# Mutating a helical minibinder against a Bacillota ferredoxin domain protein

The target was a (2Fe-2S) ferredoxin domain-containing protein from a Bacillota bacterium: MMMTVAQLNSIRDRVRKELLIREPHNRLVVGVGTVGIAAGAREIMAAAMEVVNTLGLDMVVVGEDLSVPAEQMPVVRFIGADGEEITFTSVTASKIREIVKDLADKVGTAENA

The starting binder had 74 residues: SKAEMKAEIQREIIQALKIMISLLKKMIAAQAELDKQKPGSPEAKRLEALLRRLSRRHESYASFTQVLVEEYAQ

Predicted starting complex, target first:
Amino acid sequence: MMMTVAQLNSIRDRVRKELLIREPHNRLVVGVGTVGIAAGAREIMAAAMEVVNTLGLDMVVVGEDLSVPAEQMPVVRFIGADGEEITFTSVTASKIREIVKDLADKVGTAENA
Amino acid sequence: SKAEMKAEIQREIIQALKIMISLLKKMIAAQAELDKQKPGSPEAKRLEALLRRLSRRHESYASFTQVLVEEYAQ
């Protein structure tokens, strides 16, 4: 089935708007920017996404520029659907996998929405 | 080397884009099927859950791709 880019974007935006704007969702924010990327933000995001996908968690992994001291990088911040915030500093790829697994109880699966 | 690192990041970008296209195709198909269902039916609920999961994954890959592009540009 061949669709235009505009049609694909319209459907993506509709689904995103219905799911993201109309209901709260869990976010795992990985600190990026020059310092964050140099500290390994890419690898942290990939590892987190792997666990989220494997466990089917209702959580989005995103990169954002977080204003934290460089010695704390890589920094990861969980922002729960209920507004809860938990910040993790000096995160490794191994540690992020444990963090995501520990968050699974709070987050639940996308099936429960 | 820098050239090897950029080539690796480029391959990651291409892979992430392929995954995003696959997710979009699945979302399009699932939405078309959902449009046929009675609201609140078991099949409608299943398709809504599927669409939510696909949208979360697509958004994560979109953000990841942006990070890869930024790293590639350095």

Initially, the binder's second helix lay across a hydrophobic patch formed by target V32, I37, M45, A46 and M49, and along the target strand from V60 to G63. Target R42 formed salt bridges with binder E12 and E71. All structures and binding outcomes here were computed, and none came from an experiment. Each design was compared with the baseline, meaning the best design up to that point.

## E70→H

Binder E70, near the end of helix 2, only grazed target I37. E70→H left the binder about equally good in the prediction and was not kept. The pose shifted and histidine found no stable partner, suggesting that the glutamate had contributed little.

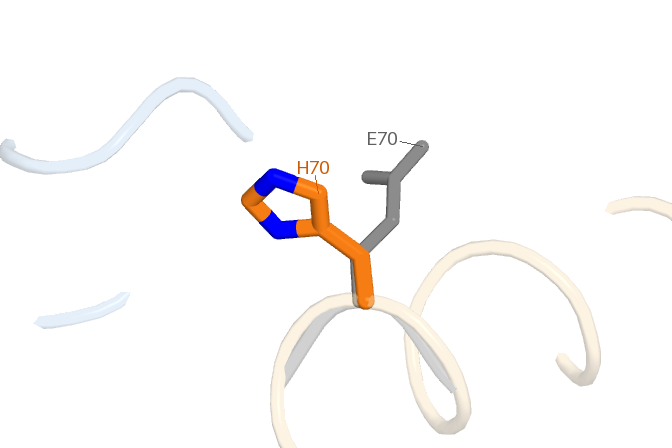
E70→H, with the old binder laid onto the new pose, the old side chain gray and the new one orange; target residues, blue in other close-ups, were too distant to draw. Only one of the repeated predictions is pictured each time, with dashes for its possible hydrogen bonds; a bond that most other predictions lack is treated as absent in the text.

## Q31→T

Binder Q31, in helix 1, had no persistent target contact. The complex bearing Q31→T was predicted to be tighter, and this became the baseline. Threonine made no persistent contact either, but the pose shifted: binder L34 and D35 gained packing and a salt bridge, respectively, with target K17, while binder E48 met target L20. The shorter side chain may have let helix 1 settle closer.

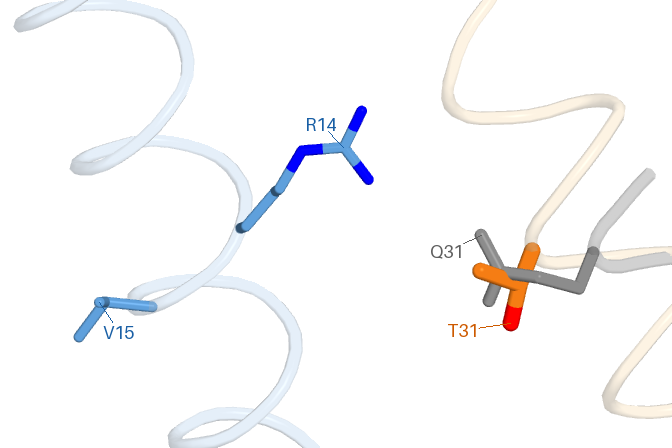
Q31→T with target R14 and V15.

## S60→L

Binder S60, in helix 2, sat against target M49 and V61 and hydrogen-bonded to the V61 backbone. The S60→L variant was expected to bind far less avidly than the baseline and was dropped. No reliable pose emerged. Leucine has no hydroxyl and was plausibly too bulky for a spot so near the target strand.

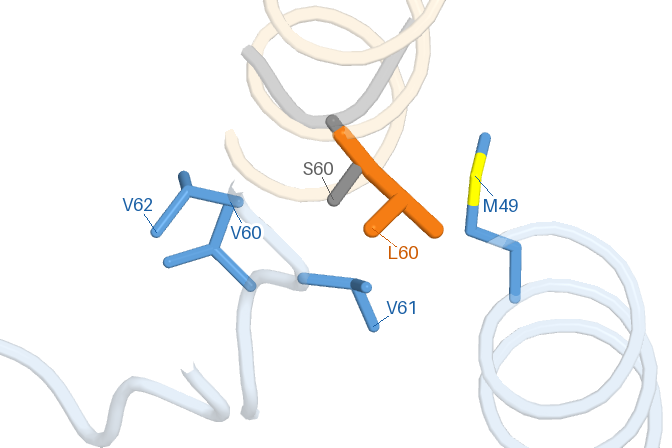
S60→L laid onto the earlier pose, with target M49, V60, V61 and V62.

## F64→Y

Binder F64, in helix 2, rested on target R42, M45, A46 and M49. F64→Y left predicted binding about the same, so phenylalanine stayed. Tyrosine kept those partners, suggesting that the ring mattered and the hydroxyl was tolerated. Elsewhere, contacts with target K17 and L20 gave way to others with target R12 and V15.

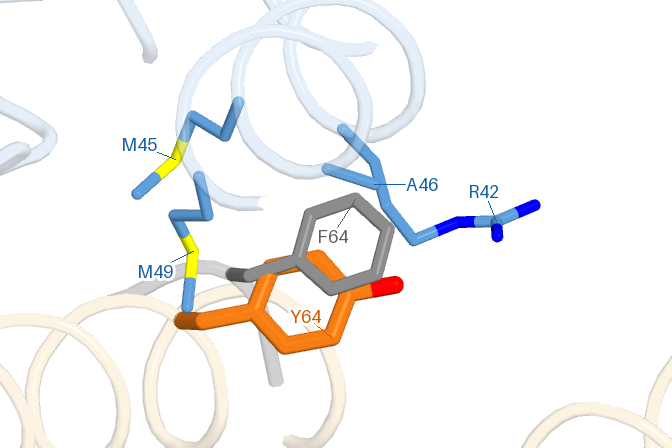
F64→Y with target R42, M45, A46 and M49.

## L50→F

Binder L50, in helix 2, had no regular partner on the target. The modelled complex with L50→F was about as tight as the baseline, which stood. The larger ring also found no partner, and the contacts of binder L34, D35 and E48 with target K17 and L20 disappeared without evident cost.

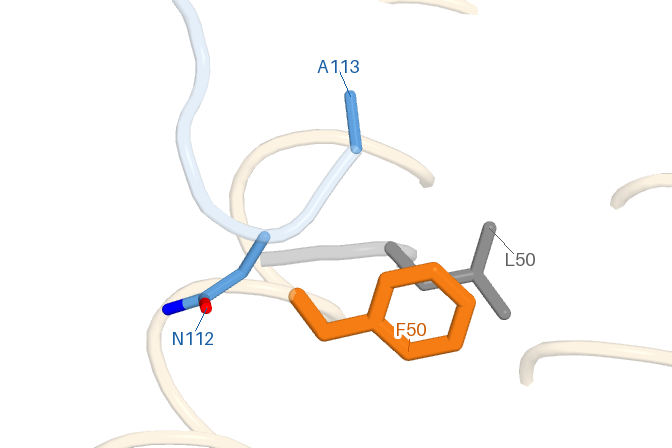
L50→F with target N112 and A113.

## S60→N

This design put asparagine in place of binder S60, which touched target M49 and bonded to the backbone of target V61. The variant was predicted to bind far less avidly and was discarded. Asparagine preserved those interactions and also reached target V60, although binder R57 lost its hydrogen bond to target N53. The contacts hardly explained so large a drop. Taken with the leucine result, it suggested a size limit that polarity could not overcome.

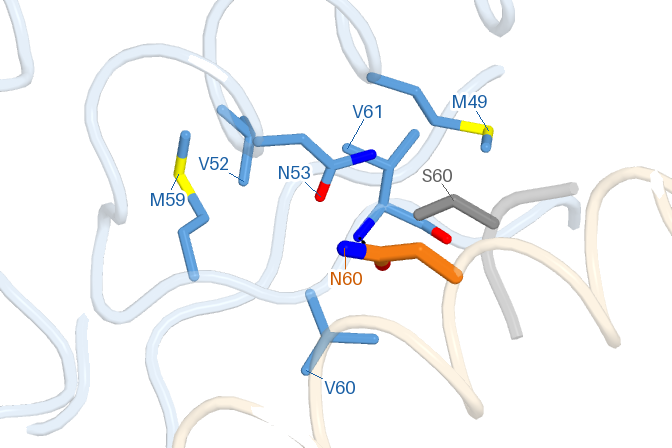
S60→N with target M49, N53, V60 and V61 among the surrounding residues.

## R53→Y

Binder R53, in helix 2, leaned on A110 in the target's C-terminal tail. R53→Y gave a stronger predicted binder and was carried forward. Tyrosine covered both target A110 and A113. Binder E59 gained packing with target V62 and binder Y61 a hydrogen bond to target N53, while polar links to target D58 and H25 were lost. Either the new packing or the removal of arginine could have helped.

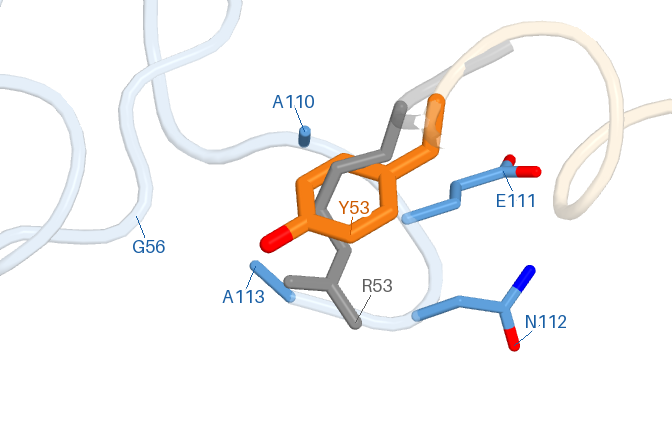
R53→Y with target A110, E111, N112 and A113.

## E43→K

Binder E43, early in helix 2, made no lasting contact with the target. The complex with E43→K was computed to be about as tight as the baseline, and the mutation was left out. Lysine did not engage the target either, which probably explained why reversing the charge mattered so little.

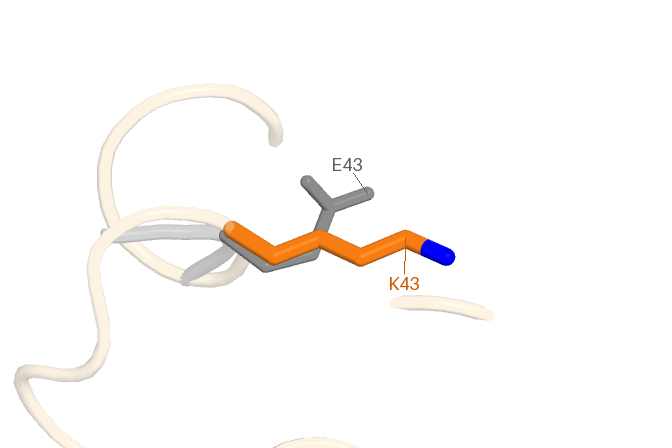
E43→K, with no target residue near enough to draw.

## R56→G

Binder R56, in helix 2, lay against target H25 and hydrogen-bonded to the backbone of target I21 and E23. The R56→G variant was predicted to bind more avidly and became the baseline.

Glycine only brushed target H25 and V60, but helix 1 gained packing: binder L24 on target L8, binder M27 on target I11, and binder L34 on target R14. Glycine usually destabilizes a helix, and here it also gave up hydrogen bonds. Removing the long arginine may have repaid both costs by allowing a better fit elsewhere.

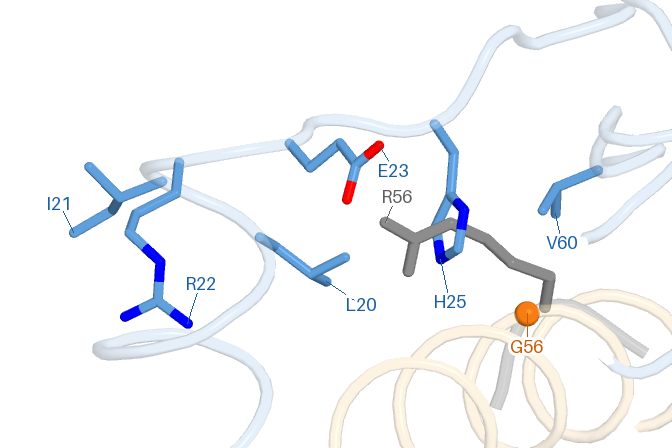
R56→G with target I21, E23, H25 and V60 among its neighbors.

## Y53→D

Binder Y53 contacted target A110 and A113. Y53→D left the binder about as good by prediction, so tyrosine remained. Aspartate touched only target A110. The ring therefore seemed dispensable in this baseline, and the earlier gain may have owed more to losing arginine's charge or length.

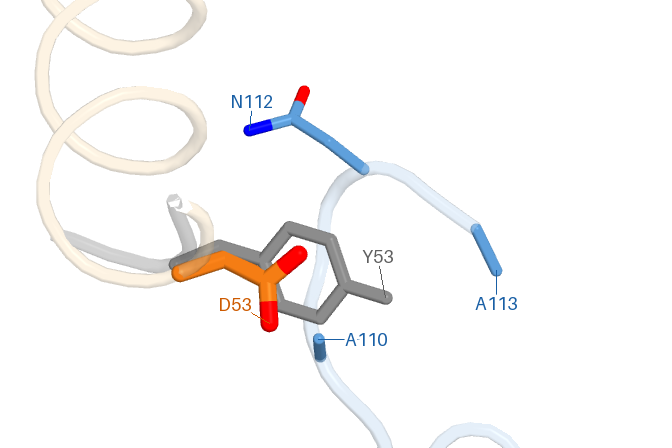
Y53→D with target A110, N112 and A113.

## Y61→K

Binder Y61, in helix 2, pressed against target M49 and hydrogen-bonded to target N53. The complex bearing Y61→K was expected to be about as tight as before, and the baseline held. Lysine scarcely reached target M49, and the salt bridge from binder E12 to target R42 was among the losses elsewhere. Tyrosine's interactions were apparently not essential.

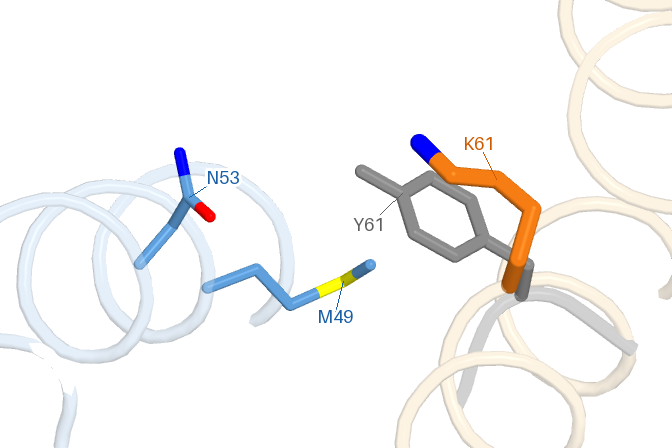
Y61→K with target M49 and N53.

## D35→L

Binder D35, late in helix 1, formed a salt bridge with target R14. The D35→L variant was predicted to bind far less avidly and was rejected. Leucine had no stable partner, and the pose shifted. Binder L24 and I28 lost their packing on target L8 and M3, and binder E12 lost its bridge to target R42. A carboxylate facing this arginine-rich target helix may have helped position the binder in a way leucine could not.

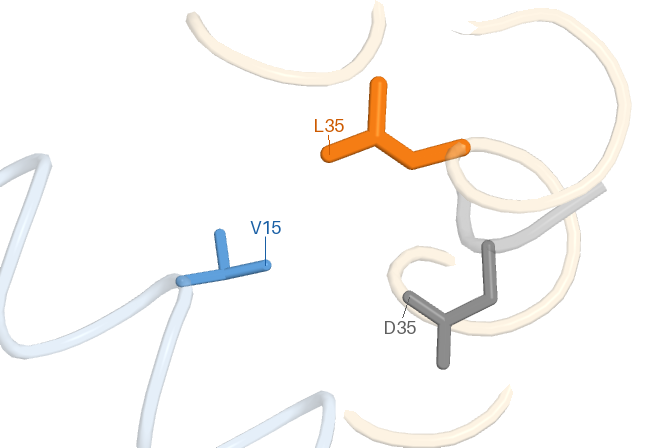
D35→L with target V15, the old binder laid onto the new pose.

## V67→Q

Binder V67, in helix 2, nestled among target V32, I37, R42 and M45. V67→Q produced a much weaker predicted binder, so valine stayed. Glutamine retained only target V32, while binder L24 and E70 lost contact with target L8 and I37, respectively. A longer, polar side chain probably fitted this hydrophobic patch poorly, since burying an amide without hydrogen-bond partners is costly.

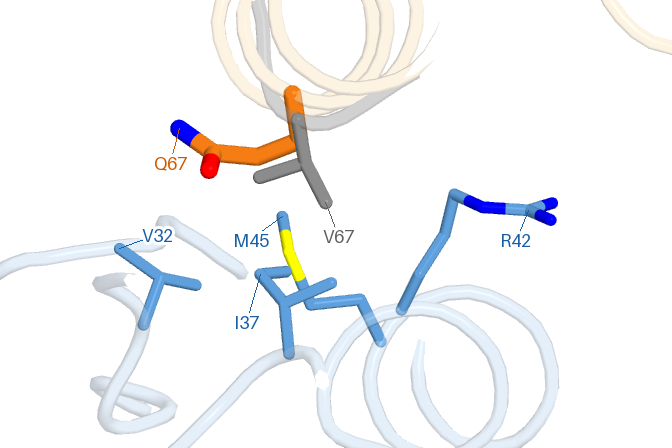
V67→Q with target V32, I37, R42 and M45.

## M27→L

Binder M27, in helix 1, touched target I11. With M27→L, the modelled complex was about as tight as the baseline, and the mutation was not adopted. Leucine kept that contact, so either hydrophobic side chain seemed adequate. Binder E48 lost its salt bridge to target R22 with no apparent penalty.

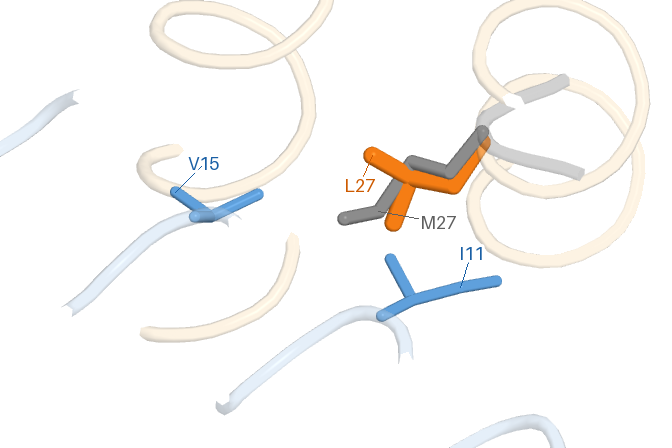
M27→L with target I11 and V15.

## S55→I

Binder S55, in helix 2, sat against target V15. The S55→I variant was expected to bind about as well as the baseline and was set aside. Isoleucine merely skimmed target R16 and L20, and binder L34 and D35 both lost contact with target R14. That salt bridge was thus expendable here, suggesting that its loss alone did not explain the D35→L result.

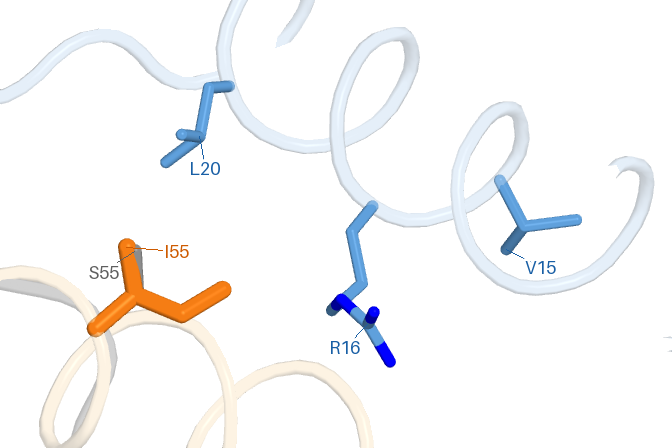
S55→I with target V15, R16 and L20.

## F64→W

This design enlarged the ring of binder F64, which lay on target R42, M45, A46 and M49. F64→W left predicted affinity about unchanged and was not kept. Tryptophan had the same partners, though some packing was lost elsewhere, including binder V67 on target I37. The surface seemed to accommodate a larger aromatic without rewarding it.

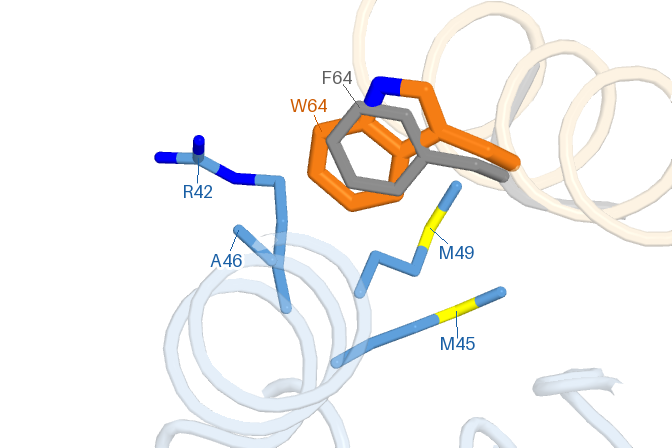
F64→W with target R42, M45, A46 and M49.

## Q31→T, R53→Y and R56→G together

The best design carried these three mutations and was predicted to bind far better than the start, with a confidently modelled interface.

Its sequence was: SKAEMKAEIQREIIQALKIMISLLKKMIAATAELDKQKPGSPEAKRLEALLRYLSGRHESYASFTQVLVEEYAQ

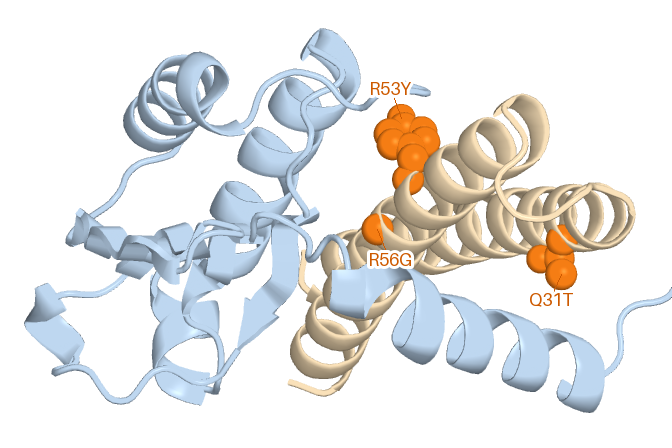
The whole final complex, with the target pale blue, the binder pale orange, and Q31→T, R53→Y and R56→G as orange spheres.

## What this target wanted from a binder

The predictions favored a helix 2 with an aromatic at binder position 64, over target M45, A46 and M49, and a compact hydrophobic residue at 67, against target V32 and I37. Phenylalanine, tyrosine and tryptophan all served at 64. Small binder serines at 60 and 63 hydrogen-bonded to the target strand's backbone, and binder E12 and E71 paired with target R42, although of these four only S60 was varied.

They also favored threonine over glutamine at binder position 31, glycine over arginine at 56, and tyrosine over arginine at 53, where aspartate later did about as well. In the final model, binder L24, M27, I28 and T31 covered a second patch made of target M3, L8 and I11, with acidic binder D35 beside target R14.

The changes to avoid, by prediction, were a larger side chain at binder position 60, polar glutamine at 67 and hydrophobic leucine in place of the aspartate at 35.